The target is a bacterial acyl-coenzyme A thioesterase, THEM4: MTNWADDRYCFACGEKNPIGMHLKFKINNNFIETSYVFPKEFQGYKNFVHGGMISLLLDEVMVNLPWHKIKVPVVSAELKIRLRKPLKVGEKVIARAYIVREKSRSFIIKGEVIKEETNEIIAEGESICIKIDAKQIK

The starting binder is a nanobody, numbered sequentially along its chain: EVQLVESGGGLVQTGDSLRLSCAASGSDIEDLLTAWFRQAPGKQRELVARVSFDDDITYADFAKVRFTISRDTAKQTVYLQMSSLRPEDTAVYYCAVTYMRQQYWGQGTQVTVSS

Predicted structure:
């Protein structure tokens, strides 16, 4: 049996990870949201944010939704990402996610990344998140 | 489908105030990521202000002191209150929203500030 624990070291949202993103989330009834500015350390090709880092932002915003909305802890089992447009280091983005469907053991969640200055959607995500039993959390 | 109608633009003098309105239909404005953009002749469209749910608000630097974005959920309307207007504020002002991977734009309202 896998035991899941949060020691505040998550790269994306962990407050104790000194090299982490330190994402903070806001939520209403339907959407979770976070904003971020990727620094140079997150670049792929010169001046462009690494696509894997945009994917990480999407994964984190989607996987956090069930917990923030209804206190159901989950893990990502499948992550589908479409990178539509490049993003430059220093450009502020907003990531949003919403639940498409809740099943007995999982959630289907979709998300998007929006460039704040232009309102362009630069990436889209879809995740299958698996509910984890309270006994699996320490 | 979300629909947006801007209103409240016009010709005003330097130093005047003006309130723009963006009426939304087809979704609850509390679910919308709503922004005002502007585009002056020959320039690129630029963010003026953005409001998300929970009244999380961002202003462009030029708007920070002189403009206020707000919303009225009973009227399903987002406002941009503009004060101390200057000739450089002359532009077409657009309301834009993002909702579930879709982006919607109003047709724009002209603001002209004379010297």
């Amino acid at each position: 049996m896998t035991n899941w624990a949060d020691d505040r070291y998550c790269f994306a949202c962990g407050e104790k990870n000194p090299i982490g993103m330190h994402l903070k989330f806001k939520i209403n009834n339907n959407f979770i949201e976070t904003s971020y500015v990727f620094p140079k350390e997150f670049q792929g090709y010169k001046n462009f944010v690494h696509g894997g880092m945009i994917s990480l932002l999407l994964d984190e915003v989607m996987v956090n939704l069930p917990w923030h909305k209804i206190k159901v802890p989950v893990v990502s089992a499948e992550l589908k990402i479409r990178l539509r447009k490049p993003l430059k280091v220093g450009e502020k983005v907003i990531a949003r996610a919403y639940i498409v469907r809740e099943k007995s053991r999982s959630f289907i969640i979709k998300g998007e990344v929006i460039k704040e200055e232009t309102n362009e959607i630069i990436a889209e995500g879809e995740s299958i998140c698996i509910k984890i039993d309270a006994k699996q959390i320490k | 489908e979300v629909q947006l109608v801007e209103s409240g633009g016009g010709l005003v003098q330097t130093g005047d105030s003006l309130r723009l309105s963006c009426a939304a239909s087809g979704s609850d404005i509390e679910d919308l990521l709503t922004a005002w953009f502007r585009q002056a002749p020959g320039k690129q469209r630029e963010l003026v202000a953005r409001v998300s749910f929970d009244d999380d608000i961002t202003y462009a630097d030029f708007a920070k002191v002189r403009f206020t974005i707000s919303r009225d959920t009973a009227k399903q309307t987002v406002y941009l209150q503009m004060s101390s207007l200057r000739p450089e504020d002359t532009a077409v002002y657009y309301c834009a929203v993002t909702y579930m991977r879709q982006q919607y734009w109003g047709q724009g309202t002209q603001v002209t500030v004379s010297s």

Every structure and outcome here was computed, and none was measured in the lab.

## Step 1: A longer acid in CDR2

D56E lengthened binder Asp56, which formed a salt bridge with target Lys26 and lay near target Glu33. The calculation disfavored it and found no reliable binding pose. The extra carbon may have upset the balance between those charged neighbors.

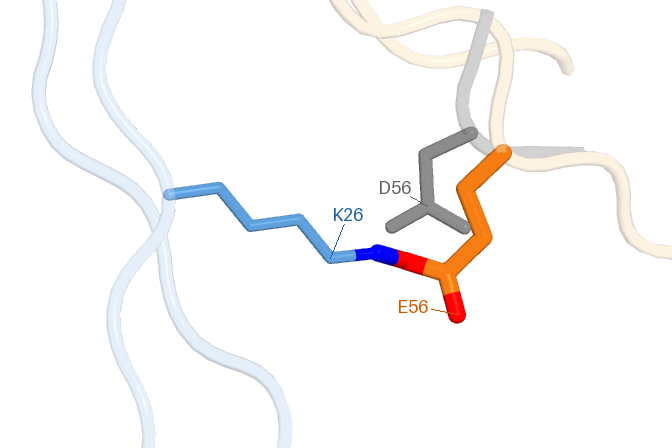
D56E beside target Lys26, with the old side chain gray, the new one orange and the target blue. The close-ups each come from a single predicted structure, whose polar contacts are dashed; the text counts only contacts that most of the models share.

## Step 2: Two hydrophobic contacts

L33V/M100E changed binder Leu33, which rested on target Ile94 and Arg96, and Met100, which lay against target Phe31 and Tyr98. Predicted affinity was far lower, with no clear placement. Shortening one hydrophobic contact or making the other acidic could each have been responsible.

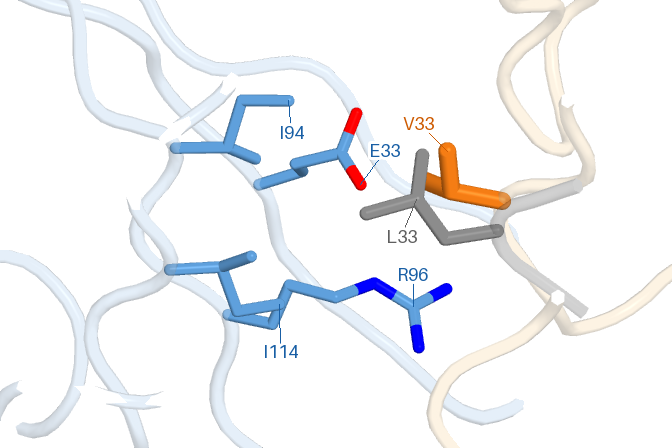
L33V laid onto the earlier pose, near target Ile94 and Arg96.

## Step 3: All three loops

L32F/L33F/F53M/T98G altered binder Leu32, which grazed target Arg96, and its neighbor Leu33. It also replaced Phe53, set against target Lys26, Ile27, Asn28, Phe31 and Glu33, and Thr98, which met target Ile114 and hydrogen-bonded to Asn119. The variant came out far behind in the prediction. Without a dependable pose, no single cause could be identified.

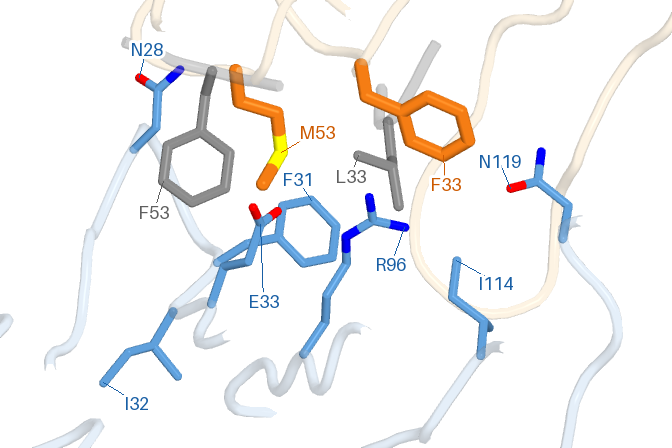
F53M and L33F among target Asn28, Phe31, Glu33 and Arg96.

## Step 4: Aromatic to aliphatic

F53L removed the binder's ring from the target patch between Lys26 and Glu33. The predicted gain was large, making this the running best.

Leu53 kept the ring's partners, reached target Ile32 and hydrogen-bonded through its backbone to target Glu33. The smaller side chain probably let the loop sit closer. Elsewhere, binder Arg101 settled against target Glu112, while binder Asp56 lost its salt bridge and Thr98 its hydrogen bond.

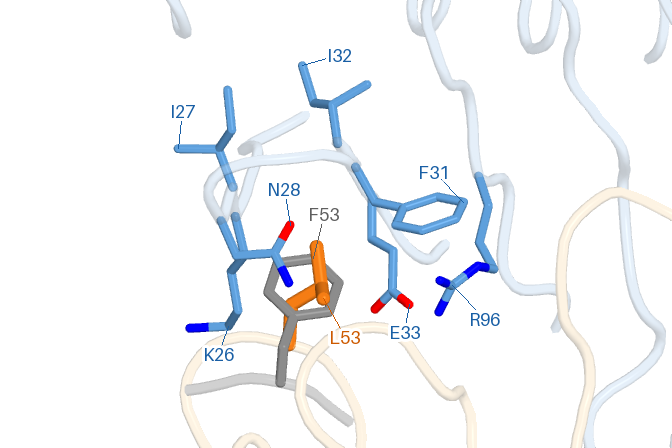
F53L against target Lys26, Ile27, Phe31, Ile32 and Glu33.

## Step 5: Similar side chains

L53I/R101K changed the new leucine and binder Arg101, which touched target Lys110 and Glu112, paired with Glu124 and bonded to the Gly125 backbone. It underperformed badly in silico, leaving no convincing complex. Isoleucine branches nearer the backbone and lysine lacks arginine's flat head, so shape may have mattered at either site.

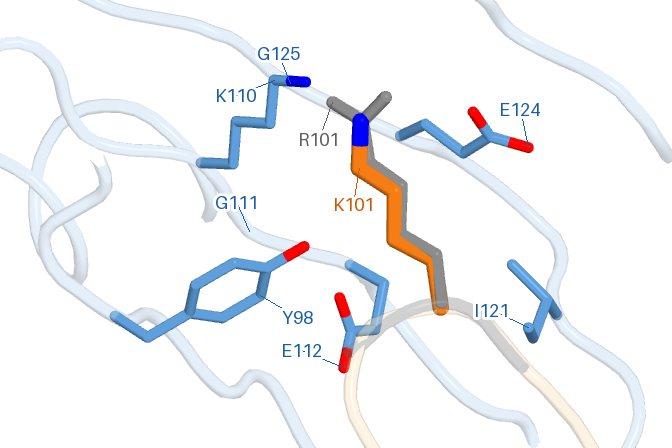
R101K near target Lys110, Glu112, Glu124 and Gly125.

## Step 6: Positions 29 and 100

I29V/M100R trimmed binder Ile29, which had no lasting target contact, and replaced the methionine on target Phe31 and Tyr98. The pair came out ahead in the prediction and was carried forward.

Val29 still had no steady partner, and Arg100 lay on the same rings. Arginine can interact well with aromatic faces, though neither substitution was tested alone.

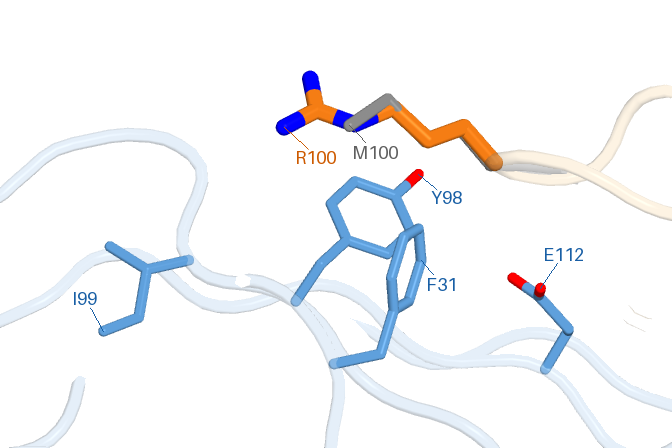
M100R beside target Phe31 and Tyr98.

## Step 7: Across the binding face

D31T/R50H/L53N/R100F replaced binder Leu53 and Arg100 along with two hydrogen-bonding residues. Asp31 bonded to target Asn28, Asn30 and Arg96, and Arg50 to target Glu116 and Asn119. A large predicted loss followed, and the binder could not be placed reliably. Disrupted hydrogen bonds or a polar residue at position 53 are plausible causes.

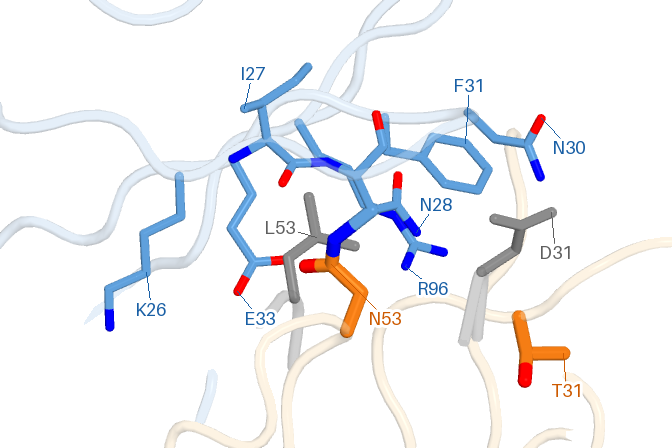
L53N and D31T near target Asn28, Asn30, Phe31 and Glu33.

## Step 8: A charge in CDR2

S52K replaced binder Ser52, which hydrogen-bonded to target Glu33. Predicted affinity was higher, and the variant became the running best.

Lys52 formed a salt bridge with target Glu116, bonded to Ser35 and lay along Ile94. Binder Arg50 also paired with Glu116, and Leu47 reached target Glu117. These additions apparently outweighed repulsion from nearby target Lys92.

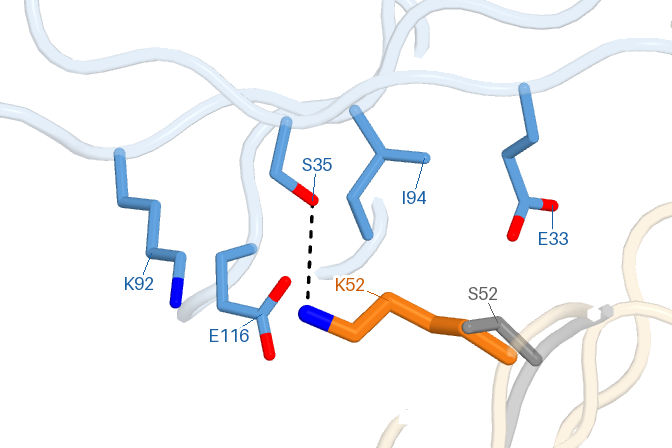
S52K among target Glu33, Ser35, Lys92, Ile94 and Glu116.

## Step 9: Two glutamates

D56E/Q103E changed binder Asp56, now only brushing target Lys26, and Gln103, which touched target Ile121 and bonded to the Asn119 backbone. The prediction was essentially unchanged, so the running best stayed.

Glu56 remained marginal, Glu103 bonded to the target's Ile121 backbone instead, and binder Thr98 regained its bond to Asn119. This looked like an even trade.

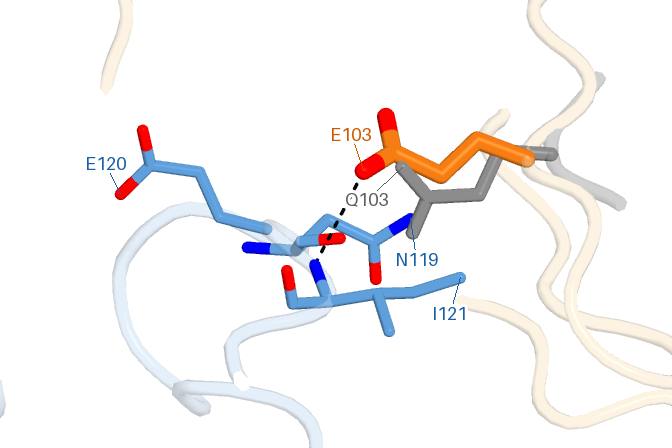
Q103E beside target Asn119, Glu120 and Ile121.

## Step 10: Phenylalanine revisited

L32E/L53F/T58I/R100G changed the binder's peripheral Leu32, its closely packed Leu53 and Arg100, and Thr58, which hydrogen-bonded to target Glu116. The calculation strongly disfavored the combination.

Glu32 stayed peripheral. Phe53 lost target Ile32 and the backbone bond to Glu33, Ile58 lost the bond to Glu116, and Gly100 only skimmed the target's rings. Binder Asp31 also shed contacts. New salt bridges elsewhere evidently did not compensate.

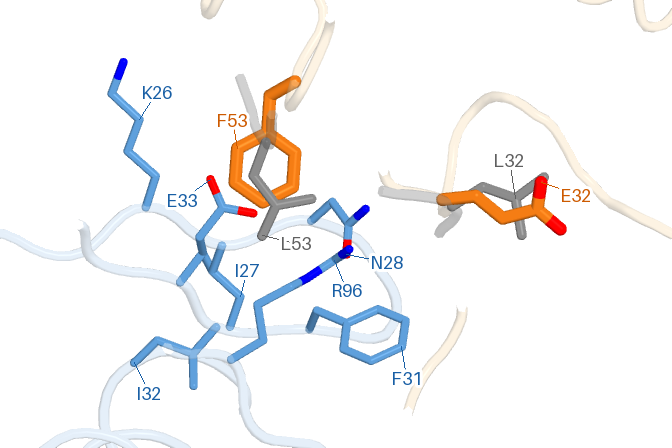
L53F and L32E near target Phe31, Ile32, Glu33 and Arg96.

## Step 11: Redistributing charge

D31S/L33E/D56F/R100Y altered binder Asp31 by the target's asparagines, Leu33 on target Ile94 and Arg96, Asp56 near target Lys26, and Arg100 on the aromatic pair. Predicted affinity fell sharply, and no trustworthy pose emerged. Any of the substitutions could have contributed.

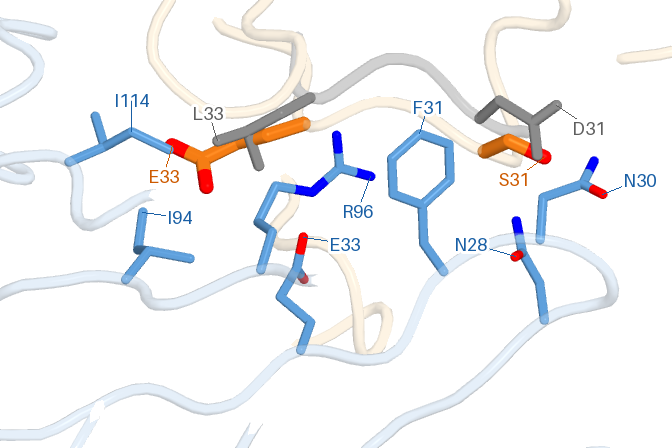
D31S and L33E laid onto the earlier pose, near target Asn28, Asn30, Ile94 and Arg96.

## Step 12: Hydroxyl to methyl

T98V changed binder Thr98, which rested on target Ile114. It came out level in the prediction and was not kept. Val98 added target Ile121, and binder Leu33 reached Ile114, but this extra packing brought no clear benefit.

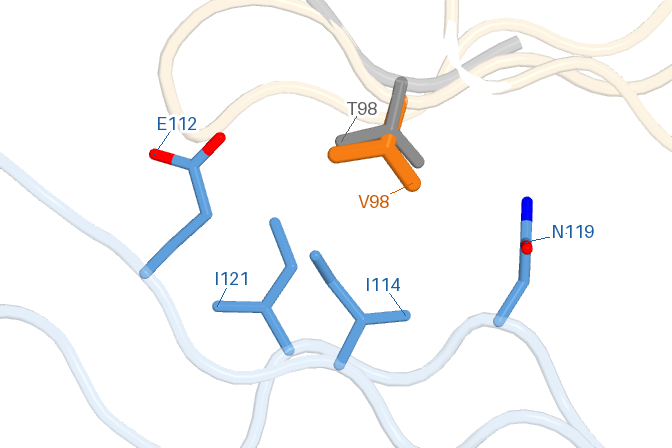
T98V between target Ile114, Asn119 and Ile121.

## Step 13: Position 56 on its own

D56E again extended the binder aspartate that grazed target Lys26. Predicted affinity held steady, as did the running best. Glu56 made the same faint contact. Unlike in step 1, there was no salt bridge to disturb, which may explain the tolerance.

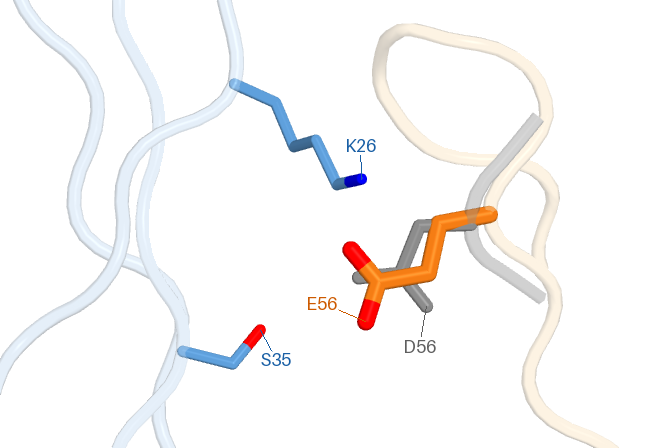
D56E near target Lys26 and Ser35.

## Step 14: Moving an acid

D54L/Q103E replaced binder Asp54, which leaned on target Lys26, and Gln103, beside target Asn119 and Ile121. The result was a large predicted loss.

Leu54 now touched target Lys110, Glu103 had no steady partner, and binder Leu47 and Arg50 lost interactions with target Glu116, suggesting a shifted pose. Since Q103E was tolerated in step 9, D54L is the likelier cause.

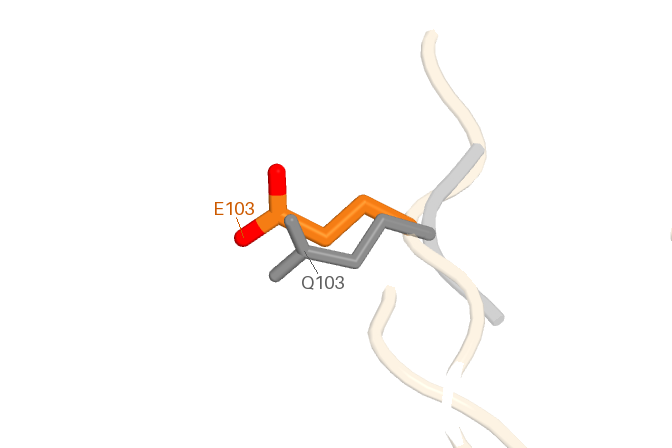
Q103E with the old binder laid onto the new pose, where no target residue is close enough to draw.

## Step 15: Position 33 on its own

L33E put an acid where binder Leu33 met target Ile94 and Arg96. It underperformed severely in silico and had no well-defined pose. Despite the nearby arginine, this site appears to need hydrophobic packing, and burying a charge there would be costly.

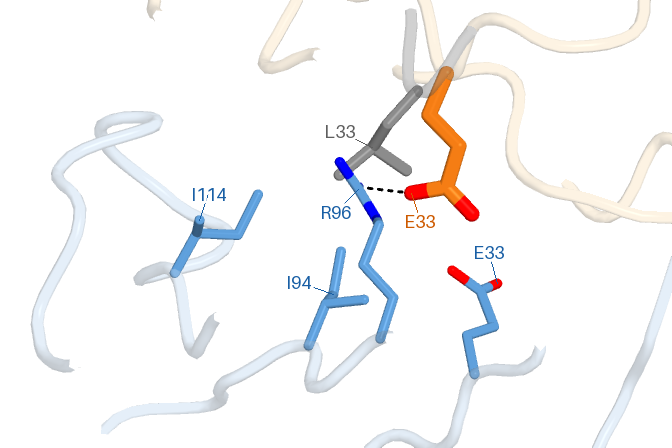
L33E among target Glu33, Ile94, Arg96 and Ile114.

## Step 16: CDR3 and a CDR2 glycine

D54G/T98V/R101L/Q103E changed binder Asp54 by target Lys26, Thr98 on target Ile114, Gln103 on target Ile121, and Arg101 among target Lys110, Glu112 and Glu124. The calculation favored the set, which became the running best.

Leu101 lay against both glutamates and bonded through its backbone to Glu112. Val98 and Glu103 repeated their contacts from steps 12 and 9, while Gly54 scarcely reached Lys26. Relief of repulsion from Lys110 or a more flexible CDR2 may have helped, but neither was isolated.

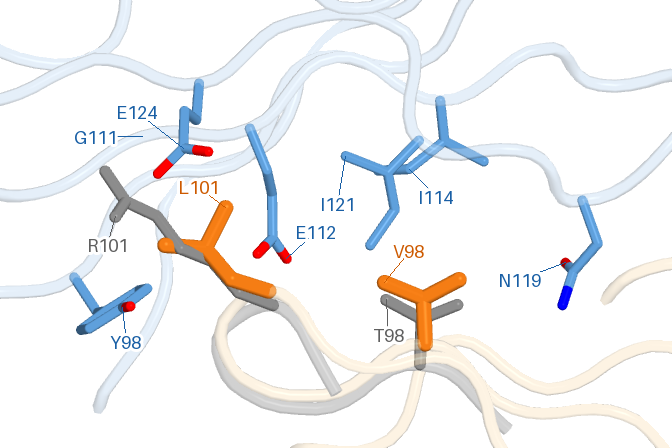
R101L and T98V near target Glu112, Ile114, Ile121 and Glu124.

## Step 17: Two hydroxyls in CDR3

V97S/L101Y replaced binder Val97, which brushed target Asn119, and Leu101, on target Glu112 and Glu124. The pair came out far behind in the prediction, without a credible pose. Tyrosine may have been too bulky, or serine may have unsettled the loop's base.

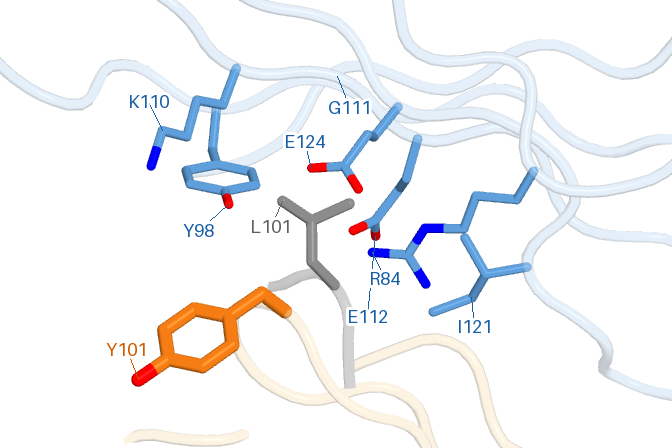
L101Y laid onto the earlier pose, near target Lys110, Glu112 and Glu124.

## What this target wants

The overall best design came from step 16 and carried I29V/S52K/F53L/D54G/T98V/M100R/R101L/Q103E. It had a confidently modelled interface and far higher predicted affinity than the start.

Final sequence: EVQLVESGGGLVQTGDSLRLSCAASGSDVEDLLTAWFRQAPGKQRELVARVKLGDDITYADFAKVRFTISRDTAKQTVYLQMSSLRPEDTAVYYCAVVYRLQEYWGQGTQVTVSS

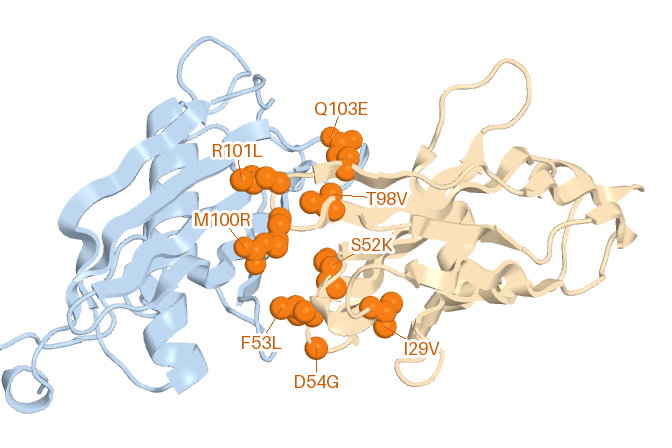
The final complex, with the target pale blue, the binder pale orange and side chains that differ from the start as orange spheres.

The predictions most clearly favor three binder residues: a compact, hydrophobic Leu53 against target Lys26 to Glu33, a nonpolar Leu33 on target Ile94 and Arg96, and a positive Lys52 joining Arg50 at target Glu116.

With less direct support, they favor keeping the hydrogen bonds of binder Asp31 and Thr58, a long side chain such as Arg100 on target Tyr98, and Leu101 against target Glu112 and Glu124. Binder position 98 accepts threonine or valine, and 103 can take glutamine or glutamate. Position 56 accepts either acid once its salt bridge is gone.

They argue against an acid at binder position 33 and phenylalanine at 53. Leucine at 54, tyrosine at 101, and glycine, glutamate or aromatics at 100 also deserve caution, although these were only tried alongside other substitutions.